Student: Which surface of the target, a bacterial WYL domain-containing protein, does this antibody Fv cover?

The target is: MNLDEKKAVRILYTNYRGETALRVVYPERIVFDSTDWHPEQQWLLEAFDQDRGAVRLFAMKDIKAWVEME

The starting design is: VH: QVQLVQSGAEVKKPGASVKVSCKASGYNSRYKPINWVRQAPGQGLEWMGWIIFVVQLTNYAQKVQGRVTMTADTSTSTAYMDLRSLRSDDTAVYYCARLKVDDDDYSPIGMDVWGQGTTVTVSS VL: DIVMTQTPLSLSVTPGQPASISCKSSQSLLASDGKYRLYWYLQKPGQPPQLLIYEVSNRFSGVPDRFSGSGSGTDFTLKISRVEAEDVGIYYCMQLLNGRATFGQGTKVEIK

Predicted structure:
């Protein structure tokens, strides 16, 4: 799918260091897995992070808010 | 060792299509973009777009939007760039390059690994 | 798209002397994380480009410390403190704001 065809959302996300920031992401899917920063298996959002230019795994429990962009 | 190995040189006529392949080896790049960058003879670098393998997500440069399709085969770790309706000014060396991102904060580090390049010549 | 303008386009340098390359963007390259998405590459004759500097001033692995980058906003500079024969090639700046890349025109560096 082309990025132009997807809807971005803003998420308020707290990273593993406790830093909270708004991020513009393009959600892809939710997976049950682990990461280097979240070694326990949990629900993660797989999404393209526009500011980073890469797909990231965001811990669902650390997403504090969701807002569609439009 | 991370490597990107591209398909061989192509000679095409105007109006034809070309499909260049880029095989990644040495590590899993599933979340990192593979970029396509071309360079016409004696000219600078021109970014064409990227694809992210695992999600099949693409982003194209405006100049080639509508003429380019980027795909990936995750089972063979191969990215493809298909450029249609070729014209003489599409004559270039086509590179694939991976974008490295920081493992900690995902900051984009840049295109650290490049393929060897594929020469595409479009002439009547 | 963001236009990247390099000056000079060609540079002839006596070995051991410094070189300086300017790169100017049509808009600020500041990303939301407070970092500038500005990168430098060297393309040696007959080779693909290679990454030198990322996010303005960070040397990529294996890049000699005679290479340094600086700048902010829209104005960026690459400096080579002492040019060596192996530094010959074309230098490109690149912006990468919002996951979209644009290269400068390139600066050819030669030894005279």
């Amino acid at each position: 799918m082309n990025l132009d065809e997807k809807k971005a959302v803003r998420i308020l996300y707290t990273n593993y260091r406790g830093e909270t920031a708004l991020r513009v992401v393009y959600p892809e899917r939710i997976v049950f897995d682990s990461t280097d920063w979240h070694p326990e298996q949990q629900w993660l959002l797989e999404a393209f992070d526009q500011d980073r230019g890469a797909v990231r795994l965001f811990a669902m429990k650390d997403i504090k808010a969701w807002v569609e962009m439009e | 060792q991370v490597q990107l190995v591209q398909s061989g040189a192509e000679v095409k006529k105007p109006g034809a299509s070309v499909k260049v392949s880029c095989k990644a080896s040495g590590y899993n790049s599933r979340y990192k973009p593979i970029n396509w960058v071309r360079q016409a003879p004696g000219q600078g670098l021109e970014w064409m777009g990227w694809i992210i393998f695992v999600v099949q997500l693409t982003n194209y440069a405006q100049k080639v939007q509508g003429r380019v399709t980027m795909t990936a085969d995750t089972s063979t770790s191969t990215a493809y760039m298909d450029l249609r309706s070729l014209r003489s000014d599409d004559t270039a060396v086509y590179y694939c390059a991976r974008l490295k991102v920081d493992d900690d904060d995902y900051s984009p580090i840049g295109m650290d690994v490049w393929g060897q390049g594929t020469t595409v010549t479009v002439s009547s | 798209d963001i236009v990247m303008t390099q000056t000079p386009l060609s540079l002839s340098v006596t070995p051991g002397q410094p070189a300086s390359i300017s790169c100017k963007s049509s808009q600020s390259l500041l990303a939301s994380d407070g970092k500038y998405r500005l990168y430098w590459y060297l393309q040696k004759p007959g080779q693909p480009p290679q990454l030198l500097i990322y996010e303005v001033s960070n040397r990529f692995s294996g890049v000699p410390d005679r290479f340094s980058g600086s700048g902010s906003g829209t104005d960026f500079t690459l400096k080579i403190s002492r040019v060596e024969a192996e530094d010959v090639g074309i230098y490109y700046c690149m912006q990468l704001l919002n996951g979209r890349a644009t290269f400068g025109q390139g600066t050819k560096v030669e030894i005279k």

Tutor: It covers the target's N-terminus around Leu3, the strands bearing Glu46, Phe48 and Val55, the short helix from Gln50 to Arg52, and a loop at Trp37. Numbering runs sequentially along each chain, not by an antibody scheme. Every structure and binding outcome here is computed, and none is measured.

Student: Should I expect heavy N59Y, L99W and D103E with light S32A to change binding?

Tutor: No, it is predicted to stay about the same. Heavy Tyr59 extends the contact with target Leu3 to Asp4, and heavy Trp99 settles against target Gly53. However, heavy Glu103 and light Ala32 lose hydrogen bonds to target Trp37 and Asp51, respectively. Gains and losses may cancel, and the starting design remains the baseline.

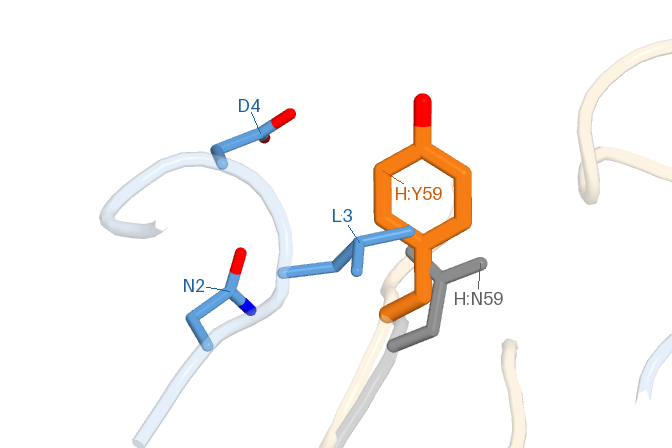
Heavy N59Y beside target Asn2, Leu3 and Asp4, with the old side chain gray, the new one orange and target residues blue. The close-ups each come from a single predicted structure, whose polar contacts are dashed; some don't hold up in repeat predictions, and the text doesn't count them.

Student: How is binding affected by heavy L57P with light D33E?

Tutor: Negatively, in the prediction, with no reliable pose to inspect. In the baseline, heavy Leu57 nestles against target Leu3, Lys6 and Phe48, and light Asp33 forms a salt bridge with target Arg52. Proline may distort the loop, or the longer glutamate may misplace its charge.

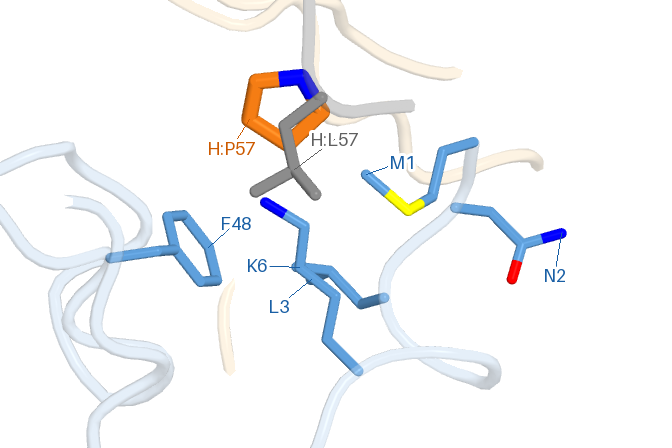
Heavy L57P near target Leu3, Lys6 and Phe48.

Student: What is the expected outcome of heavy D104I with light R37H?

Tutor: Probably diminished binding, and the docking becomes uncertain. Heavy Asp104 ordinarily rests on target Trp37, while light Arg37 holds target Asp51 by a salt bridge and a backbone hydrogen bond. Histidine is shorter and mostly uncharged, so it may fail to replace arginine, though either mutation could be responsible.

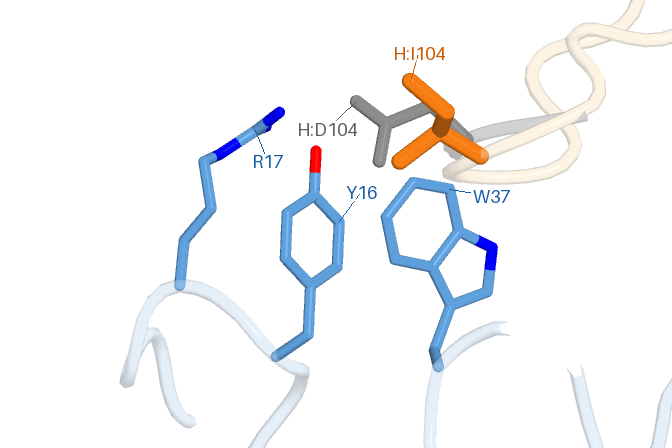
Heavy D104I near target Tyr16, Arg17 and Trp37.

Student: Would you classify heavy I52L as affinity-enhancing, affinity-reducing or neutral?

Tutor: Affinity-reducing, as modelled. Heavy Ile52 sits against target Phe48 and Val55, and with leucine the complex cannot be placed dependably. The two side chains are equally large and similarly hydrophobic, which suggests that isoleucine's branching near the backbone matters here.

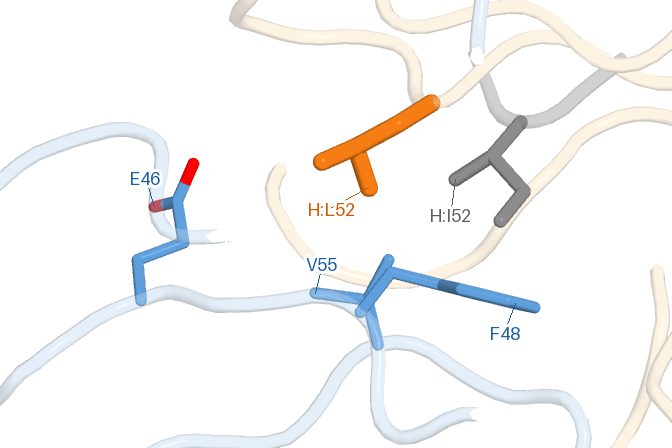
Heavy I52L near target Glu46, Phe48 and Val55.

Student: With heavy V55S, is binding tightened or loosened?

Tutor: Seemingly neither, by the prediction. Serine touches target Glu28 as valine does, so this spot apparently needs no hydrophobic side chain. Heavy Val54 gains contact with target Glu46, while hydrogen bonds from heavy Tyr31 to target Val55 and from heavy Thr58 to target Asn2 disappear. The baseline stands.

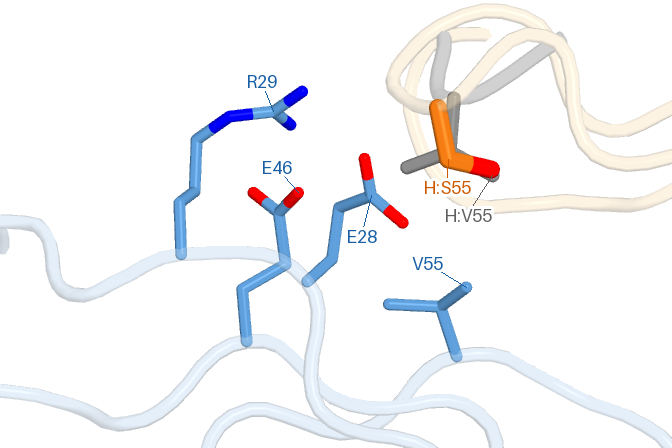
Heavy V55S near target Glu28, Arg29 and Glu46.

Student: Is heavy V55I with light G99R predicted to improve on the baseline?

Tutor: No, it is a step backward, without a trustworthy pose. Heavy Val55 meets target Glu28 in the baseline, and light Gly99 just grazes target Gln50 and Gly53. A bulky arginine could crowd the space that glycine leaves, but its effect is not separated from the isoleucine's.

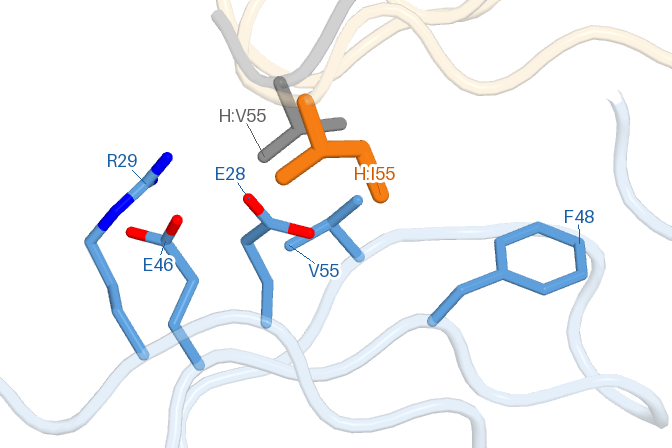
Heavy V55I near target Glu28, Glu46 and Phe48.

Student: Should I expect heavy Y31I, T58H, D104V and S107W to leave binding intact or change it?

Tutor: Expect a change for the worse, with the binding arrangement unresolved. Isoleucine cannot make heavy Tyr31's hydrogen bond to target Glu46, and histidine may disturb heavy Thr58's bonds to target Met1, Asn2 and Leu3. Heavy positions 104 and 107, beside target Trp37 and Arg52, also turn hydrophobic, so no single cause stands out.

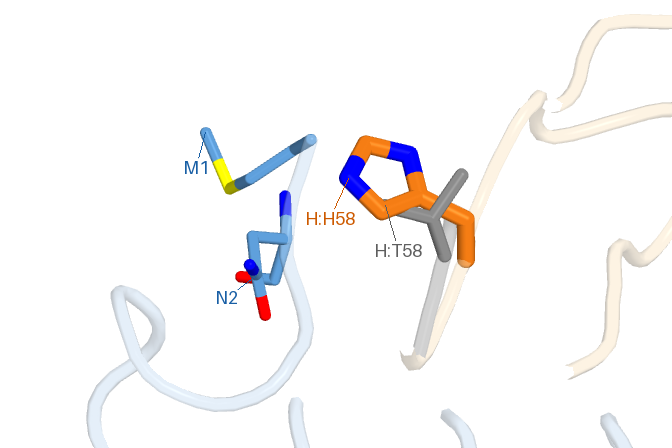
Heavy T58H near target Met1 and Asn2.

Student: How do heavy D104Q and light R37Y affect binding?

Tutor: Negatively, according to the model, which finds no convincing placement. Tyrosine cannot reproduce light Arg37's salt bridge with target Asp51, and glutamine removes heavy Asp104's charge beside target Trp37. The same positions changed together earlier, so at least one of these charged residues probably matters.

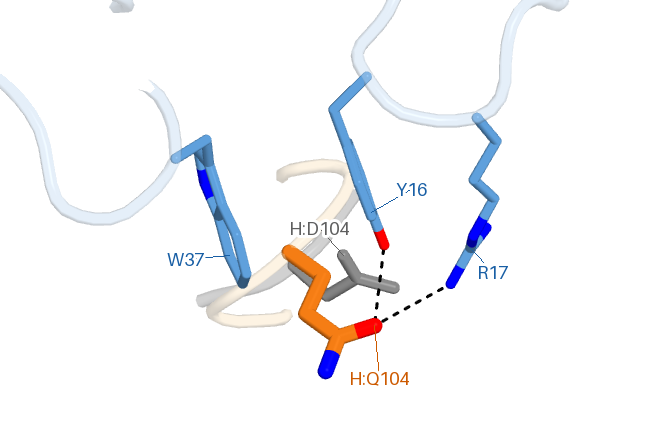
Heavy D104Q near target Tyr16, Arg17 and Trp37.

Student: What outcome is expected from heavy Y31R?

Tutor: Probably improved binding, and this variant becomes the baseline. Tyrosine's hydrogen bond to target Glu46 gives way to a salt bridge. Arginine keeps the backbone hydrogen bond to target Val55 and still lies along target Val55 and Leu57. It likely gains by adding a complementary charge while its long stem preserves the packing.

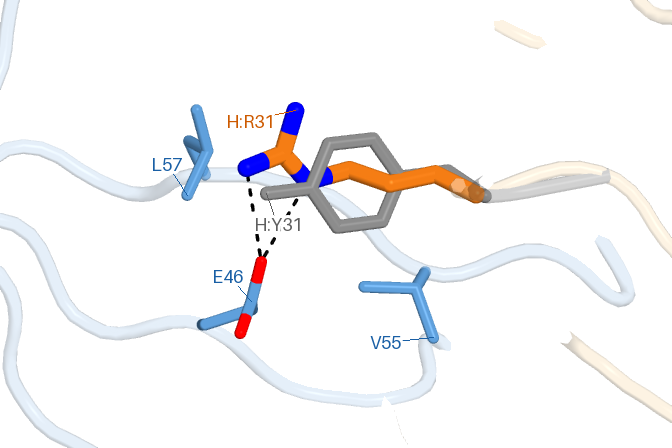
Heavy Y31R near target Glu46, Val55 and Leu57.

Student: How would you classify heavy W50I, Y106E and S107Y with light A31R?

Tutor: Strongly affinity-reducing in the prediction, and no credible pose emerges. The variant removes heavy Trp50's rings from target Leu3 and Phe48, and heavy Tyr106's ring from target Arg52 and Arg56. It also enlarges heavy Ser107 and light Ala31, which skim target Arg52 and Asp51. Lost packing and crowding could both contribute.

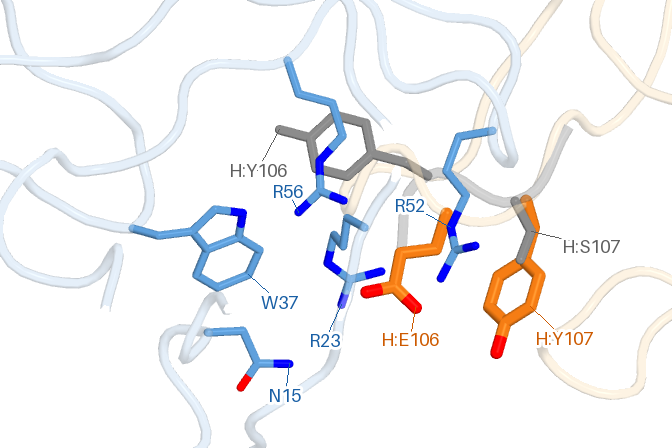
Heavy Y106E and S107Y near target Trp37, Arg52 and Arg56, with the variant laid onto the earlier design's pose.

Student: Do heavy W50F and V55E tighten or loosen binding?

Tutor: Neither, by the look of the prediction, so the baseline stays. Heavy Phe50 keeps target Phe48 but no longer reaches Leu3. Heavy Glu55 adds contact with target Val55 yet sits near the like charges of target Glu28 and Glu46, and heavy Arg31 loses its backbone hydrogen bond. The contacts do not fully explain this tolerance.

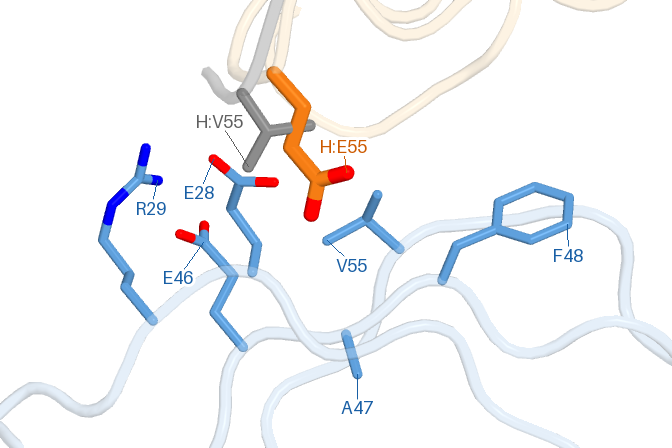
Heavy V55E near target Glu28, Glu46 and Val55.

Student: Is heavy V55Y predicted to be an improvement?

Tutor: No, it is roughly equal and is not adopted. The ring extends valine's contact with target Glu28 to target Glu46 and Val55, and heavy Val101 moves against target Ala54. Broader contact alone does not seem to be enough.

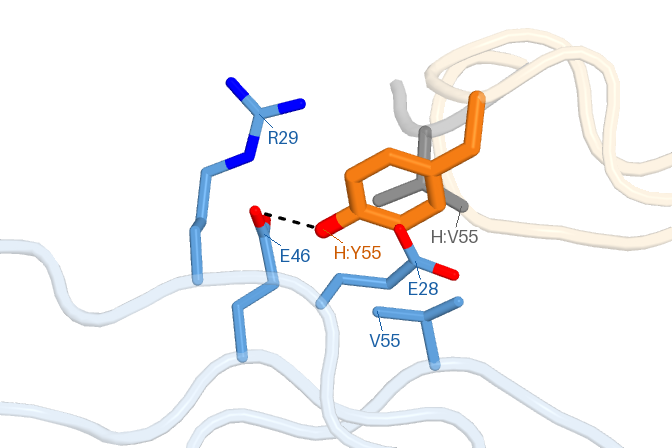
Heavy V55Y near target Glu28, Glu46 and Val55.

Student: Should I expect heavy P33S, L57I and S107A with light S32G to change binding?

Tutor: Yes, the predicted change is for the worse, and the pose is in doubt. Glycine removes light Ser32's side-chain hydrogen bond to target Asp51, and isoleucine reshapes heavy Leu57's fit against target Leu3, Lys6 and Phe48. Heavy Pro33 and Ser107 only brush the target, though losing proline could loosen its loop. Any of these might be the cause.

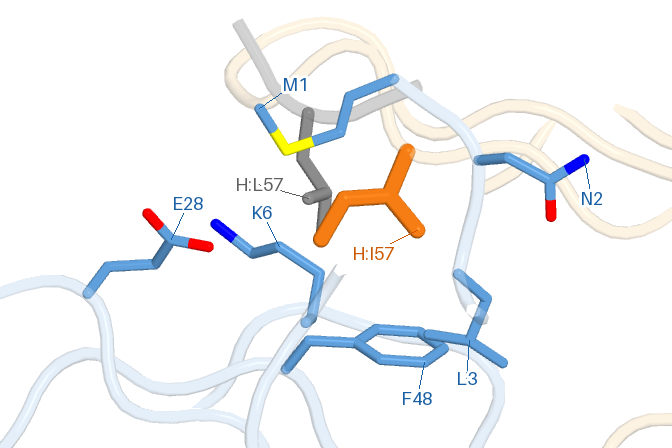
Heavy L57I near target Leu3, Lys6 and Phe48.

Student: How is binding affected by heavy V55Y, V101S and S107N with light G99S?

Tutor: Positively, as computed, making this the baseline. Heavy Tyr55 again spans target Glu28, Glu46 and Val55, while the other new side chains make only glancing contact. Heavy Ile52 and Val54 gain packing, and heavy Asp105 gains a salt bridge with target Arg23, although heavy Asp104 leaves target Trp37 and light Ser32 loses a backbone hydrogen bond. Since V55Y alone is neutral, the gain presumably needs one or more of its companions.

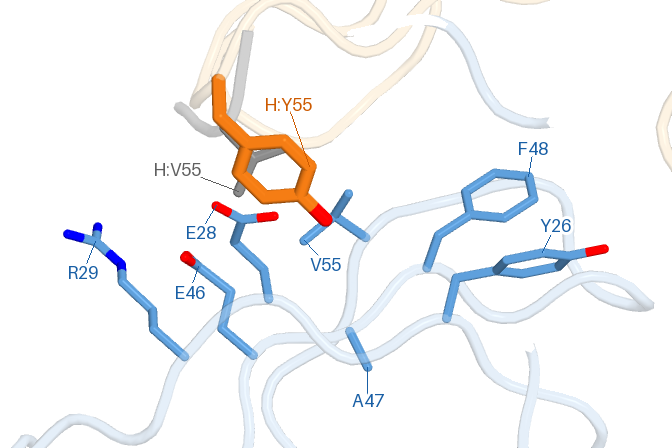
Heavy V55Y among target Tyr26, Glu28, Glu46 and Val55.

Student: What is the expected outcome of heavy Q56N and N107S?

Tutor: Probably improved binding, and both are kept. Heavy Asn56 retains glutamine's backbone hydrogen bond to target Met1, and the restored heavy Ser107 still only brushes target Arg52. Nearby, heavy Asp103 gains a backbone hydrogen bond to target Trp37, and heavy Asp104 rests on target Tyr16 but loses a salt bridge with target Arg17. These trades do not clearly explain the gain.

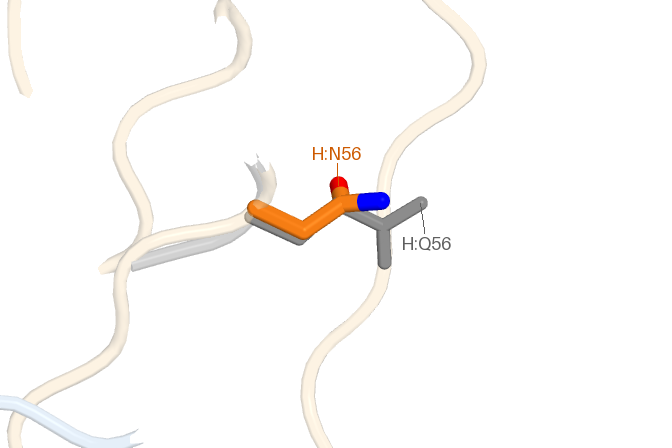
Heavy Q56N, with no target residue close enough to be drawn.

Student: Which design is best overall?

Tutor: That last variant, which carries heavy Y31R, V55Y, Q56N and V101S with light G99S. It is predicted to bind far better than the starting design, though its modelled interface is only moderately certain.

Its sequence is: VH: QVQLVQSGAEVKKPGASVKVSCKASGYNSRRKPINWVRQAPGQGLEWMGWIIFVYNLTNYAQKVQGRVTMTADTSTSTAYMDLRSLRSDDTAVYYCARLKSDDDDYSPIGMDVWGQGTTVTVSS VL: DIVMTQTPLSLSVTPGQPASISCKSSQSLLASDGKYRLYWYLQKPGQPPQLLIYEVSNRFSGVPDRFSGSGSGTDFTLKISRVEAEDVGIYYCMQLLNSRATFGQGTKVEIK

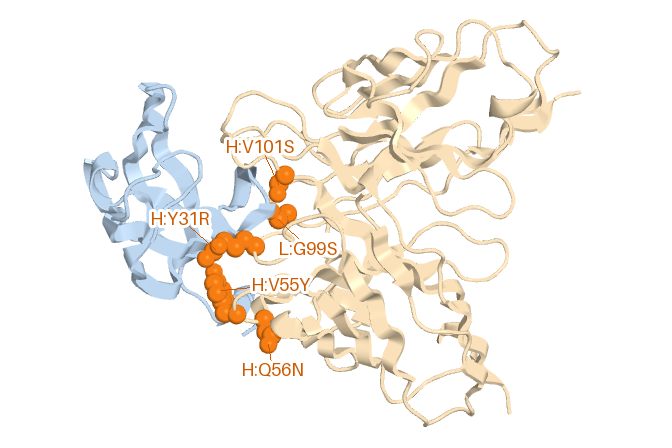
The whole final complex, with the target pale blue, the binder pale orange and side chains that differ from the start as orange spheres.

Student: So what does this target want from a binder?

Tutor: The predictions favor a hydrophobic center with charged partners around it. Target Leu3, Phe48 and Val55 are covered by an aromatic residue at heavy 50, isoleucine at heavy 52 and leucine at heavy 57, while heavy 56 and 58 pair with the target's N-terminal backbone. Arginine at heavy 31, facing target Glu46, is the only gain traced to a single mutation. Heavy 55 accepts small, acidic or aromatic side chains.

In the final model, heavy Asp105 pairs with target Arg23, Arg52 and Arg56, and light Asp33 with target Arg52. Light Ser32 and Arg37 hydrogen-bond to target Asp51.

The predictions argue against leucine at heavy 52. Less firmly, because these mutations come in groups, they discourage altering heavy Leu57, replacing heavy Asp104 and light Arg37 together, or putting bulky side chains at heavy 107 or light 99.